An aspartate stood out on one face of a nitrate ABC transporter ATPase from Coriobacteriia, a negative charge beside a patch of leucine, valine and methionine. That face was the target of a 76-residue minibinder. All structures and outcomes here came from computational prediction, and none was measured in an experiment.

The target sequence, which may be one domain of the protein, was: MTKCMRDVVLEDPMFGEFLVDKGFPFSVENPITELVTFEDVVQMRRLDKDAFLAEYDAYRSNGGRLAEGAGSR

The starting binder was: SRYLLDSRAIAETAVDILDFAGGYDVRAEPIGPNGSRVEVRVGPAPLEDVVRRVLRKLAARASRRDRAVLDAYINN

Structure prediction before any mutation:
Amino acid sequence: MTKCMRDVVLEDPMFGEFLVDKGFPFSVENPITELVTFEDVVQMRRLDKDAFLAEYDAYRSNGGRLAEGAGSR
Amino acid sequence: SRYLLDSRAIAETAVDILDFAGGYDVRAEPIGPNGSRVEVRVGPAPLEDVVRRVLRKLAARASRRDRAVLDAYINN
């Protein structure tokens, strides 16, 4: 079954940092984090899942910093 | 529609869920002695299935009374 965002962030802290840097309210203290899965987030915020995960891949490759305007091709 | 909740934490989380999803006209106002209850007002937008599922998870963590209130909203 799918895990909640709190568990996702605990298992991948860099993804949690990415979400916060993108303006999502997914600190471990926020109750919504225990209530939603990543698929719920995608549906509720109408995200382009592939594009969002590609941004995370770039973030991870850039040492945990958003790749603003630089383009990490 | 108006819903009266006893838990400020439950009410705030419900509002946060609706605000996170967007497209819902929602606000909360503490009422009663020392703001001990919270009135949550919601607009007429029908609940999306994903939002209903998330609110149902919240309801499962609420007191019996607040769960009944949330269930009334979720199931209408």

The aspartate, target D40, met V50, R53, V54 and K57 on the binder's second helix. The binder's first helix laid I17, F20 and A21 against the neighboring, largely nonpolar surface. Each mutation was made on the best design so far and kept only if it improved the prediction.

V50N put a polar amide in place of a second-helix valine that rested against target D40, Q43 and M44. In predicted binding, the variant was impaired. The asparagine touched only M44, suggesting that valine's branched hydrocarbon fitted this stretch of target helix better.

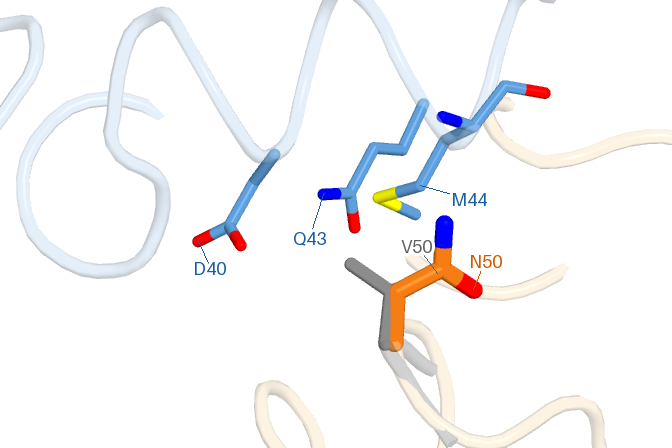
V50N beside target D40, Q43 and M44, with the old side chain gray, the new one orange and the target's residues blue. In every panel, a dashed line is a polar contact in that particular model; the text counts only contacts that most of the models share.

E48D shortened a binder loop glutamate that formed a salt bridge with target R46. For this variant, the computed affinity held about steady. The aspartate made no lasting contact with the target, so the bridge had probably contributed little, as is common for ion pairs exposed to water.

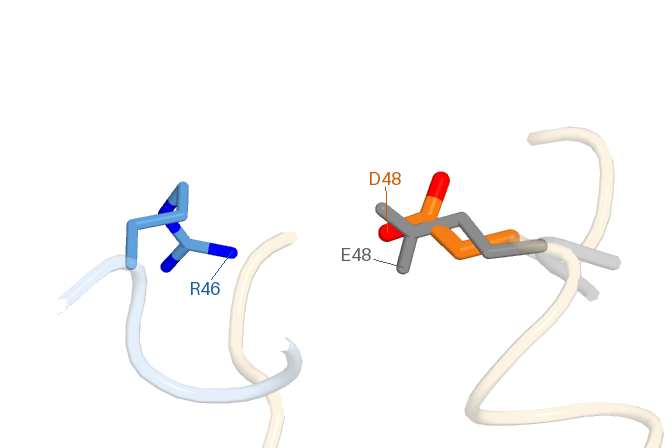
E48D near target R46.

V54K introduced a long, charged side chain where a second-helix valine sat against target V36 and D40. Judged against the best design so far, the variant's modelled hold was far looser. The lysine kept those contacts, hydrogen-bonded to the backbone of target L35 and paired with D40, while binder T13 reached target P31. Binder K57, however, lost its bridge to D40. The newcomer apparently competed with its neighbor in a space better suited to a small nonpolar group.

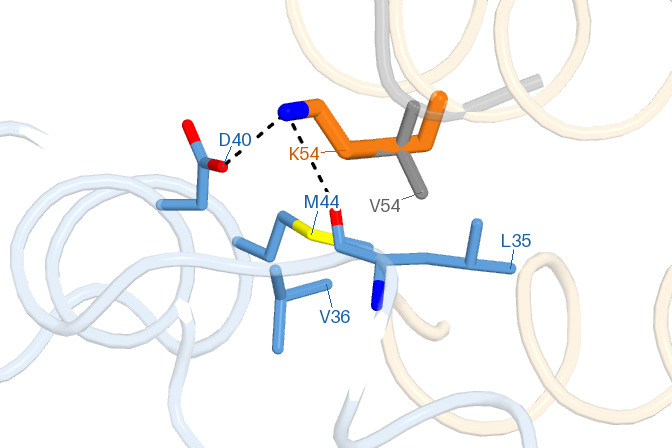
V54K among target L35, V36, D40 and M44.

K57R exchanged the second-helix lysine that bridged to target D40, leaned on L35 and hydrogen-bonded to its backbone. The mutation was predicted to benefit binding and was carried forward. Arginine made the same contacts, so these alone did not explain the gain. Its broad guanidinium group may have engaged carboxylate and backbone together with better geometry.

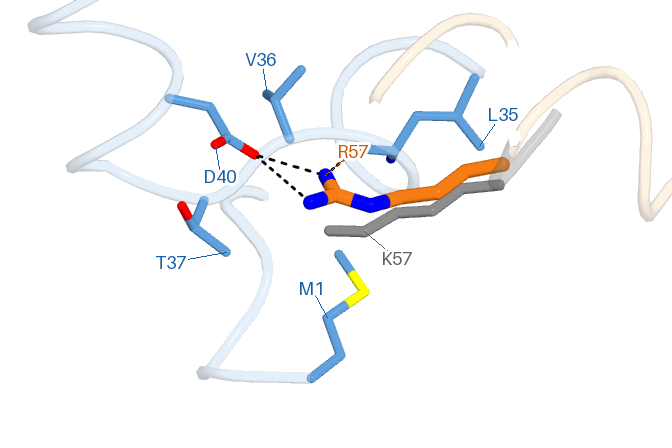
K57R with target M1, L35, V36, T37 and D40.

T13W enlarged a first-helix threonine that only grazed target P31, I32 and L35. With it, the modelled association seemed to deteriorate. The tryptophan lay against P31 and L35, but binder A21 lost touch with target M44, hinting that the bulky ring had shifted the helix.

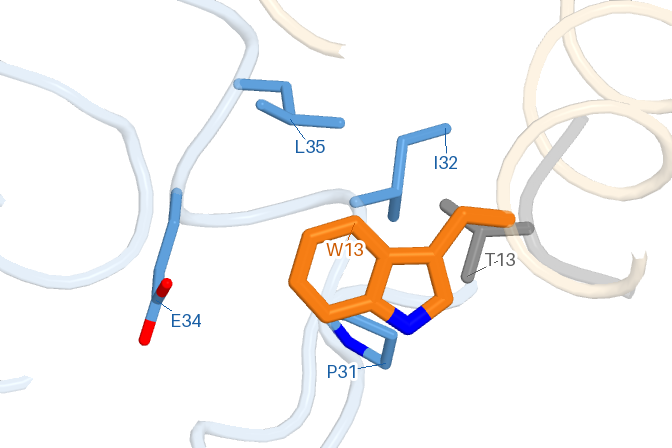
T13W beside target P31, I32, E34 and L35.

V54N placed a small amide at the valine that adjoined target V36 and D40. The prediction for binding was a loss. The asparagine still met V36 and hydrogen-bonded to D40, and binder T13 gained contact with target P31. The new bond probably failed to repay the cost of stripping water from the amide.

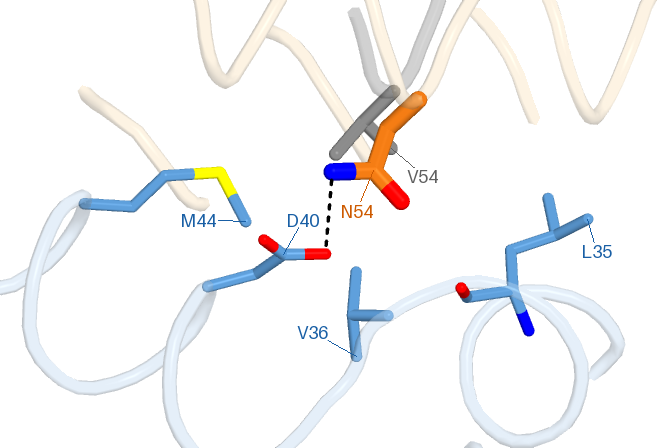
V54N among target L35, V36, D40 and M44.

V50Q set a longer amide where valine met target D40, Q43 and M44. Binding was computed to be impaired. Glutamine preserved these contacts and added a hydrogen bond to D40, although binder A21 parted from target M44. Taken with V50N, this suggested that a compact nonpolar group was worth more here than hydrogen bonding.

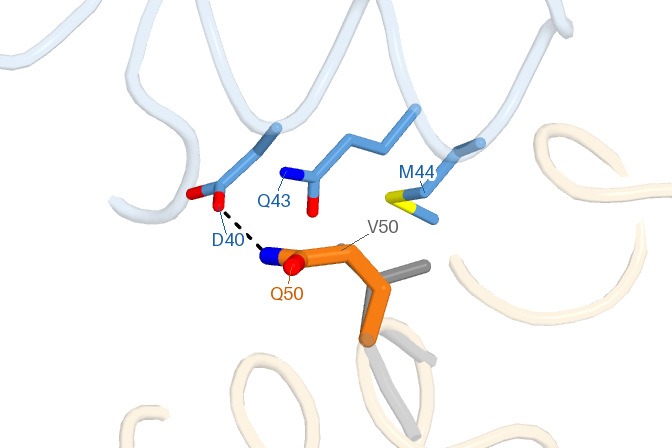
V50Q beside target D40, Q43 and M44.

R57I substituted a branched hydrocarbon for the arginine that engaged target D40 and L35. For this variant, the predicted affinity declined sharply. The binder could no longer be placed reliably on the target, plausibly because isoleucine could supply neither the salt bridge nor the hydrogen bond to the target's backbone.

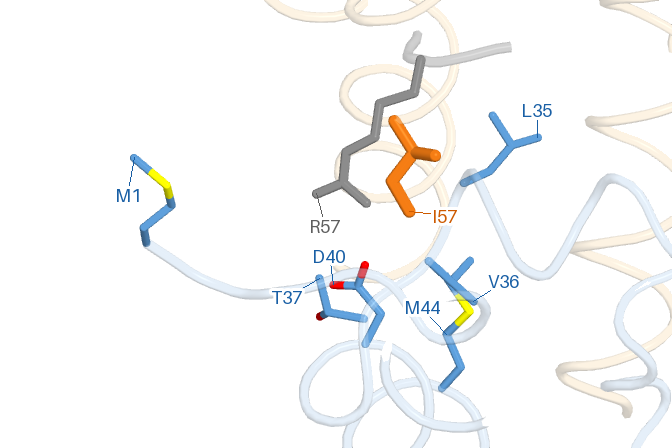
R57I with target M1, L35, V36, T37, D40 and M44.

E48K reversed the charge of the loop glutamate paired with target R46. Compared with the best design so far, the variant's computed hold was neither firmer nor looser. The lysine brought a like charge near R46 with no evident penalty, further evidence that charge mattered little here.

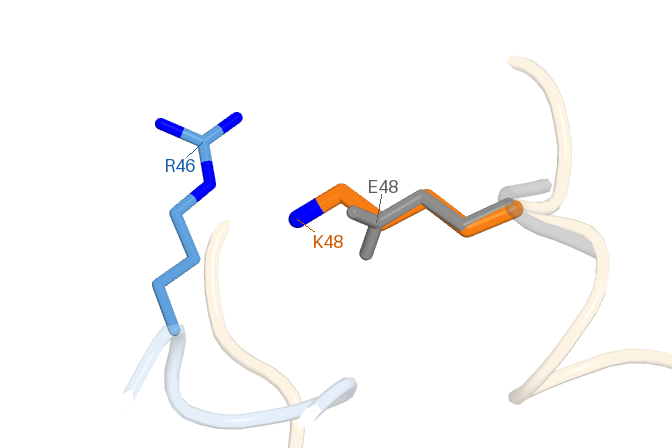
E48K near target R46.

L58K put a charge on the second helix where leucine lay against target L35. Applied to this binder, it was predicted to be severely detrimental to binding, and no dependable arrangement of the complex emerged. The meeting of the leucines was probably an important hydrophobic contact that could not accommodate an ammonium group.

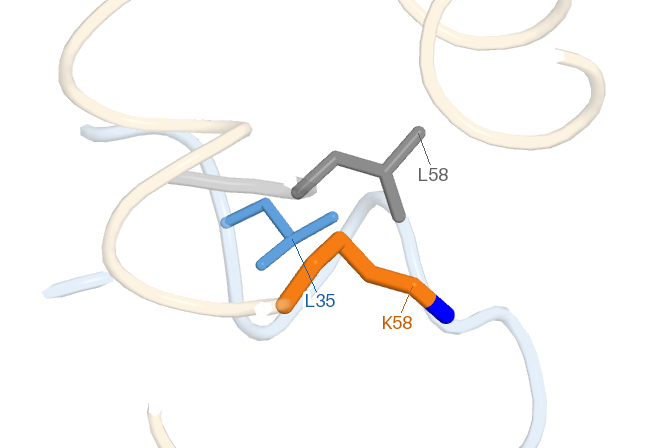
L58K next to target L35.

F20Y added a hydroxyl to the first-helix phenylalanine nestled among target F24, P25, F26, I32, V41, M44 and R45. With it, the predicted association weakened. The tyrosine gained a backbone hydrogen bond with R45 but no longer touched V41, and binder A21 lost target M44. The largely nonpolar pocket seemed ill suited to a polar tip on the ring.

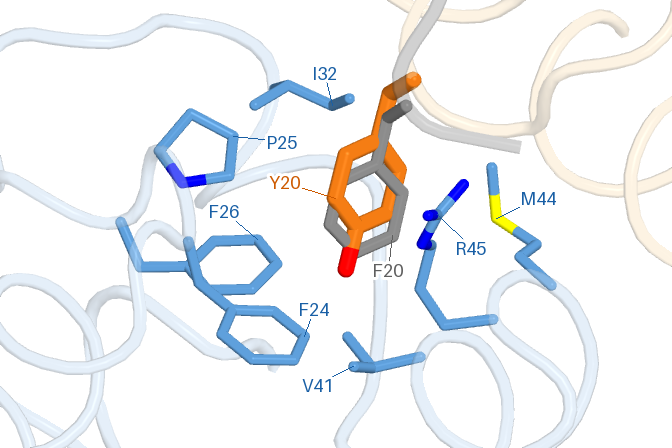
F20Y among target F24, P25, F26, I32, V41, M44 and R45.

D16I replaced a first-helix aspartate that merely brushed target N30 and I32. The computed verdict on binding was a gain, and D16I joined K57R in the best design so far. The isoleucine settled against target P31 and I32, and binder T13 also met P31. Trading a poorly engaged charge for hydrocarbon probably extended the hydrophobic interface.

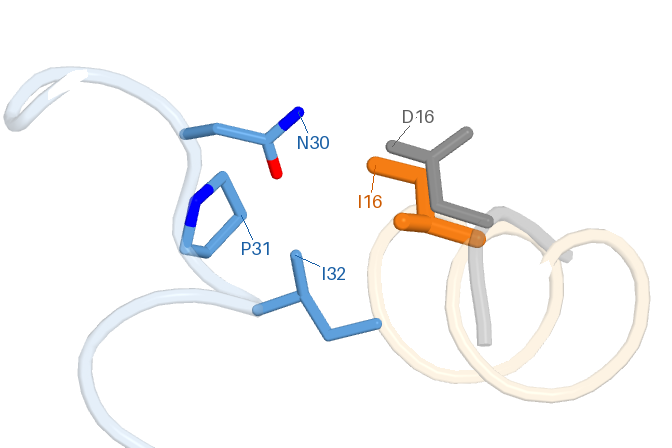
D16I beside target N30, P31 and I32.

F20M put a flexible chain in place of the ring that occupied the target pocket around F24, F26 and V41. In modelled binding, the variant was impaired. Methionine made a backbone hydrogen bond with target R45 but missed F24 and V41. Nearby, binder I16 gained target P25, while binder T13 lost target P31. Like tyrosine, methionine appeared to fit the pocket less completely than phenylalanine.

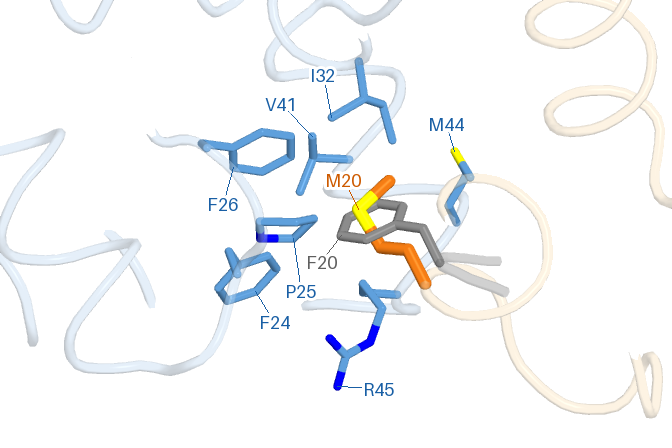
F20M among target F24, P25, F26, I32, V41, M44 and R45.

E48Y brought an aromatic ring to the loop position that bridged to target R46. The variant's expected affinity declined. Tyrosine both lay against R46 and hydrogen-bonded to it, so the contacts did not account for the loss. Since aspartate and lysine had been tolerated, the ring's bulk was a likelier cause than the missing charge.

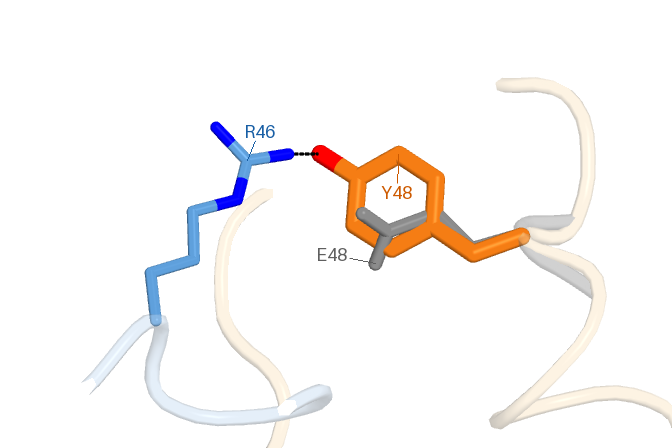
E48Y near target R46.

R57K restored lysine where arginine engaged target L35 and D40 and, by this stage, also touched target M1. Against the best design so far, the predicted hold was looser. Lysine retained the links to L35 and D40 but not M1, and binder A21 lost target M44. The preference for arginine thus persisted alongside D16I, perhaps owing to its longer reach and broader head.

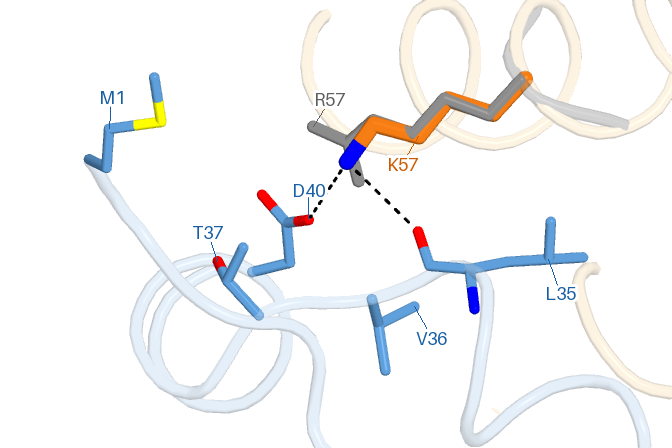
R57K with target M1, L35, V36, T37 and D40.

R61K made the same exchange farther along the second helix, where arginine paired with target E34 and rested on L35. It was predicted to be neutral for binding and was not kept. Lysine maintained the salt bridge without touching L35, implying that this contact with L35 was dispensable.

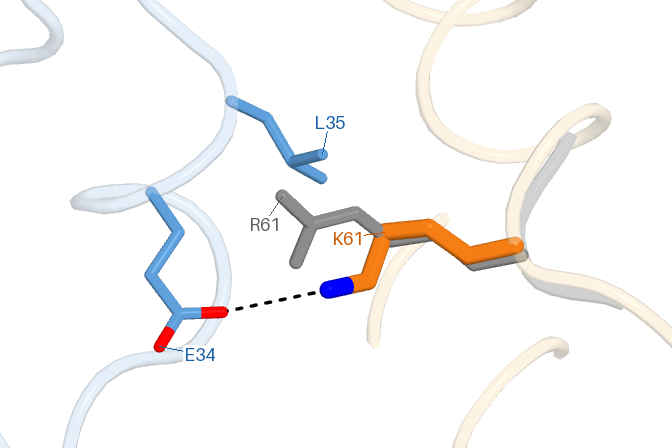
R61K beside target E34 and L35.

V54Y set a large ring in place of the valine facing target V36 and D40. With it, the computed association deteriorated greatly, leaving the binder's placement uncertain. There was probably too little room for tyrosine, which agreed with long lysine having fared worse here than small asparagine.

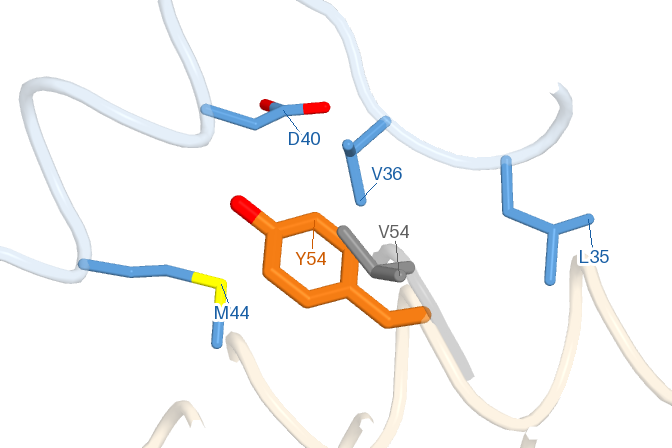
V54Y among target L35, V36, D40 and M44.

R53S cut back a second-helix arginine that bridged to target D40 and hydrogen-bonded to Q43. The predicted effect on binding was a loss. Serine found no steady partner, and binder A21 and R57 ceased to rest against target M44 and L35, respectively. The long arginine may have helped to seat the wider interface.

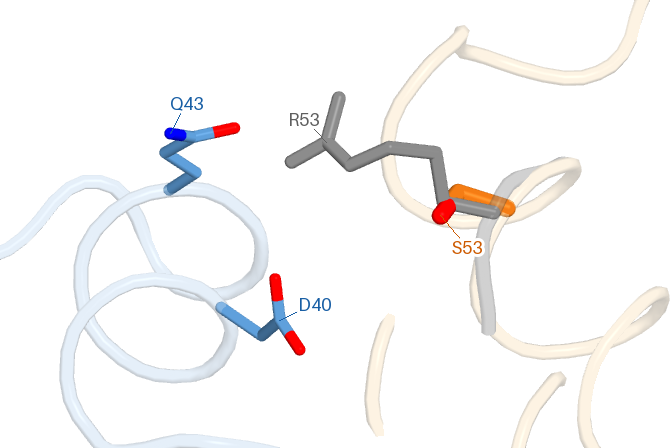
R53S beside target D40 and Q43.

The best design overall carried D16I/K57R and was predicted to bind far better than the starting binder, with a confidently modelled interface.

Its sequence was: SRYLLDSRAIAETAVIILDFAGGYDVRAEPIGPNGSRVEVRVGPAPLEDVVRRVLRRLAARASRRDRAVLDAYINN

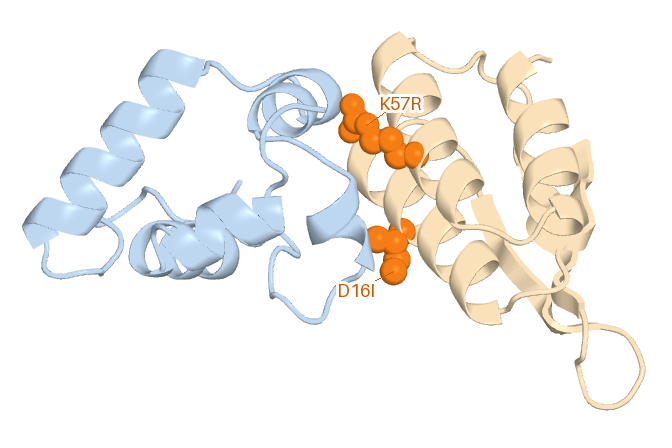
The final complex, with the target pale blue, the binder pale orange and the side chains changed by D16I/K57R as orange spheres.

The predictions favored a binder that combined closely fitted hydrophobic groups with positive charge around target D40. On the binder's first helix, this meant phenylalanine at 20 for the pocket lined by target F24, F26 and V41, and isoleucine at 16 over target P31 and I32. On the second helix, it meant compact nonpolar valines at 50 and 54, leucine at 58 against target L35, and arginines at 53 and 57 reaching D40, the latter also bonding to the L35 backbone. Binder position 48 tolerated either charge, and 61 accepted lysine as well as arginine.

The predictions disfavored polar replacements at binder positions 50, 54 and 58, large rings at 13, 48 and 54, tyrosine or methionine at 20, and loss of the long cationic side chain at 53 or 57. An added hydrogen bond or salt bridge did not make up for the loss of a well-fitted nonpolar side chain.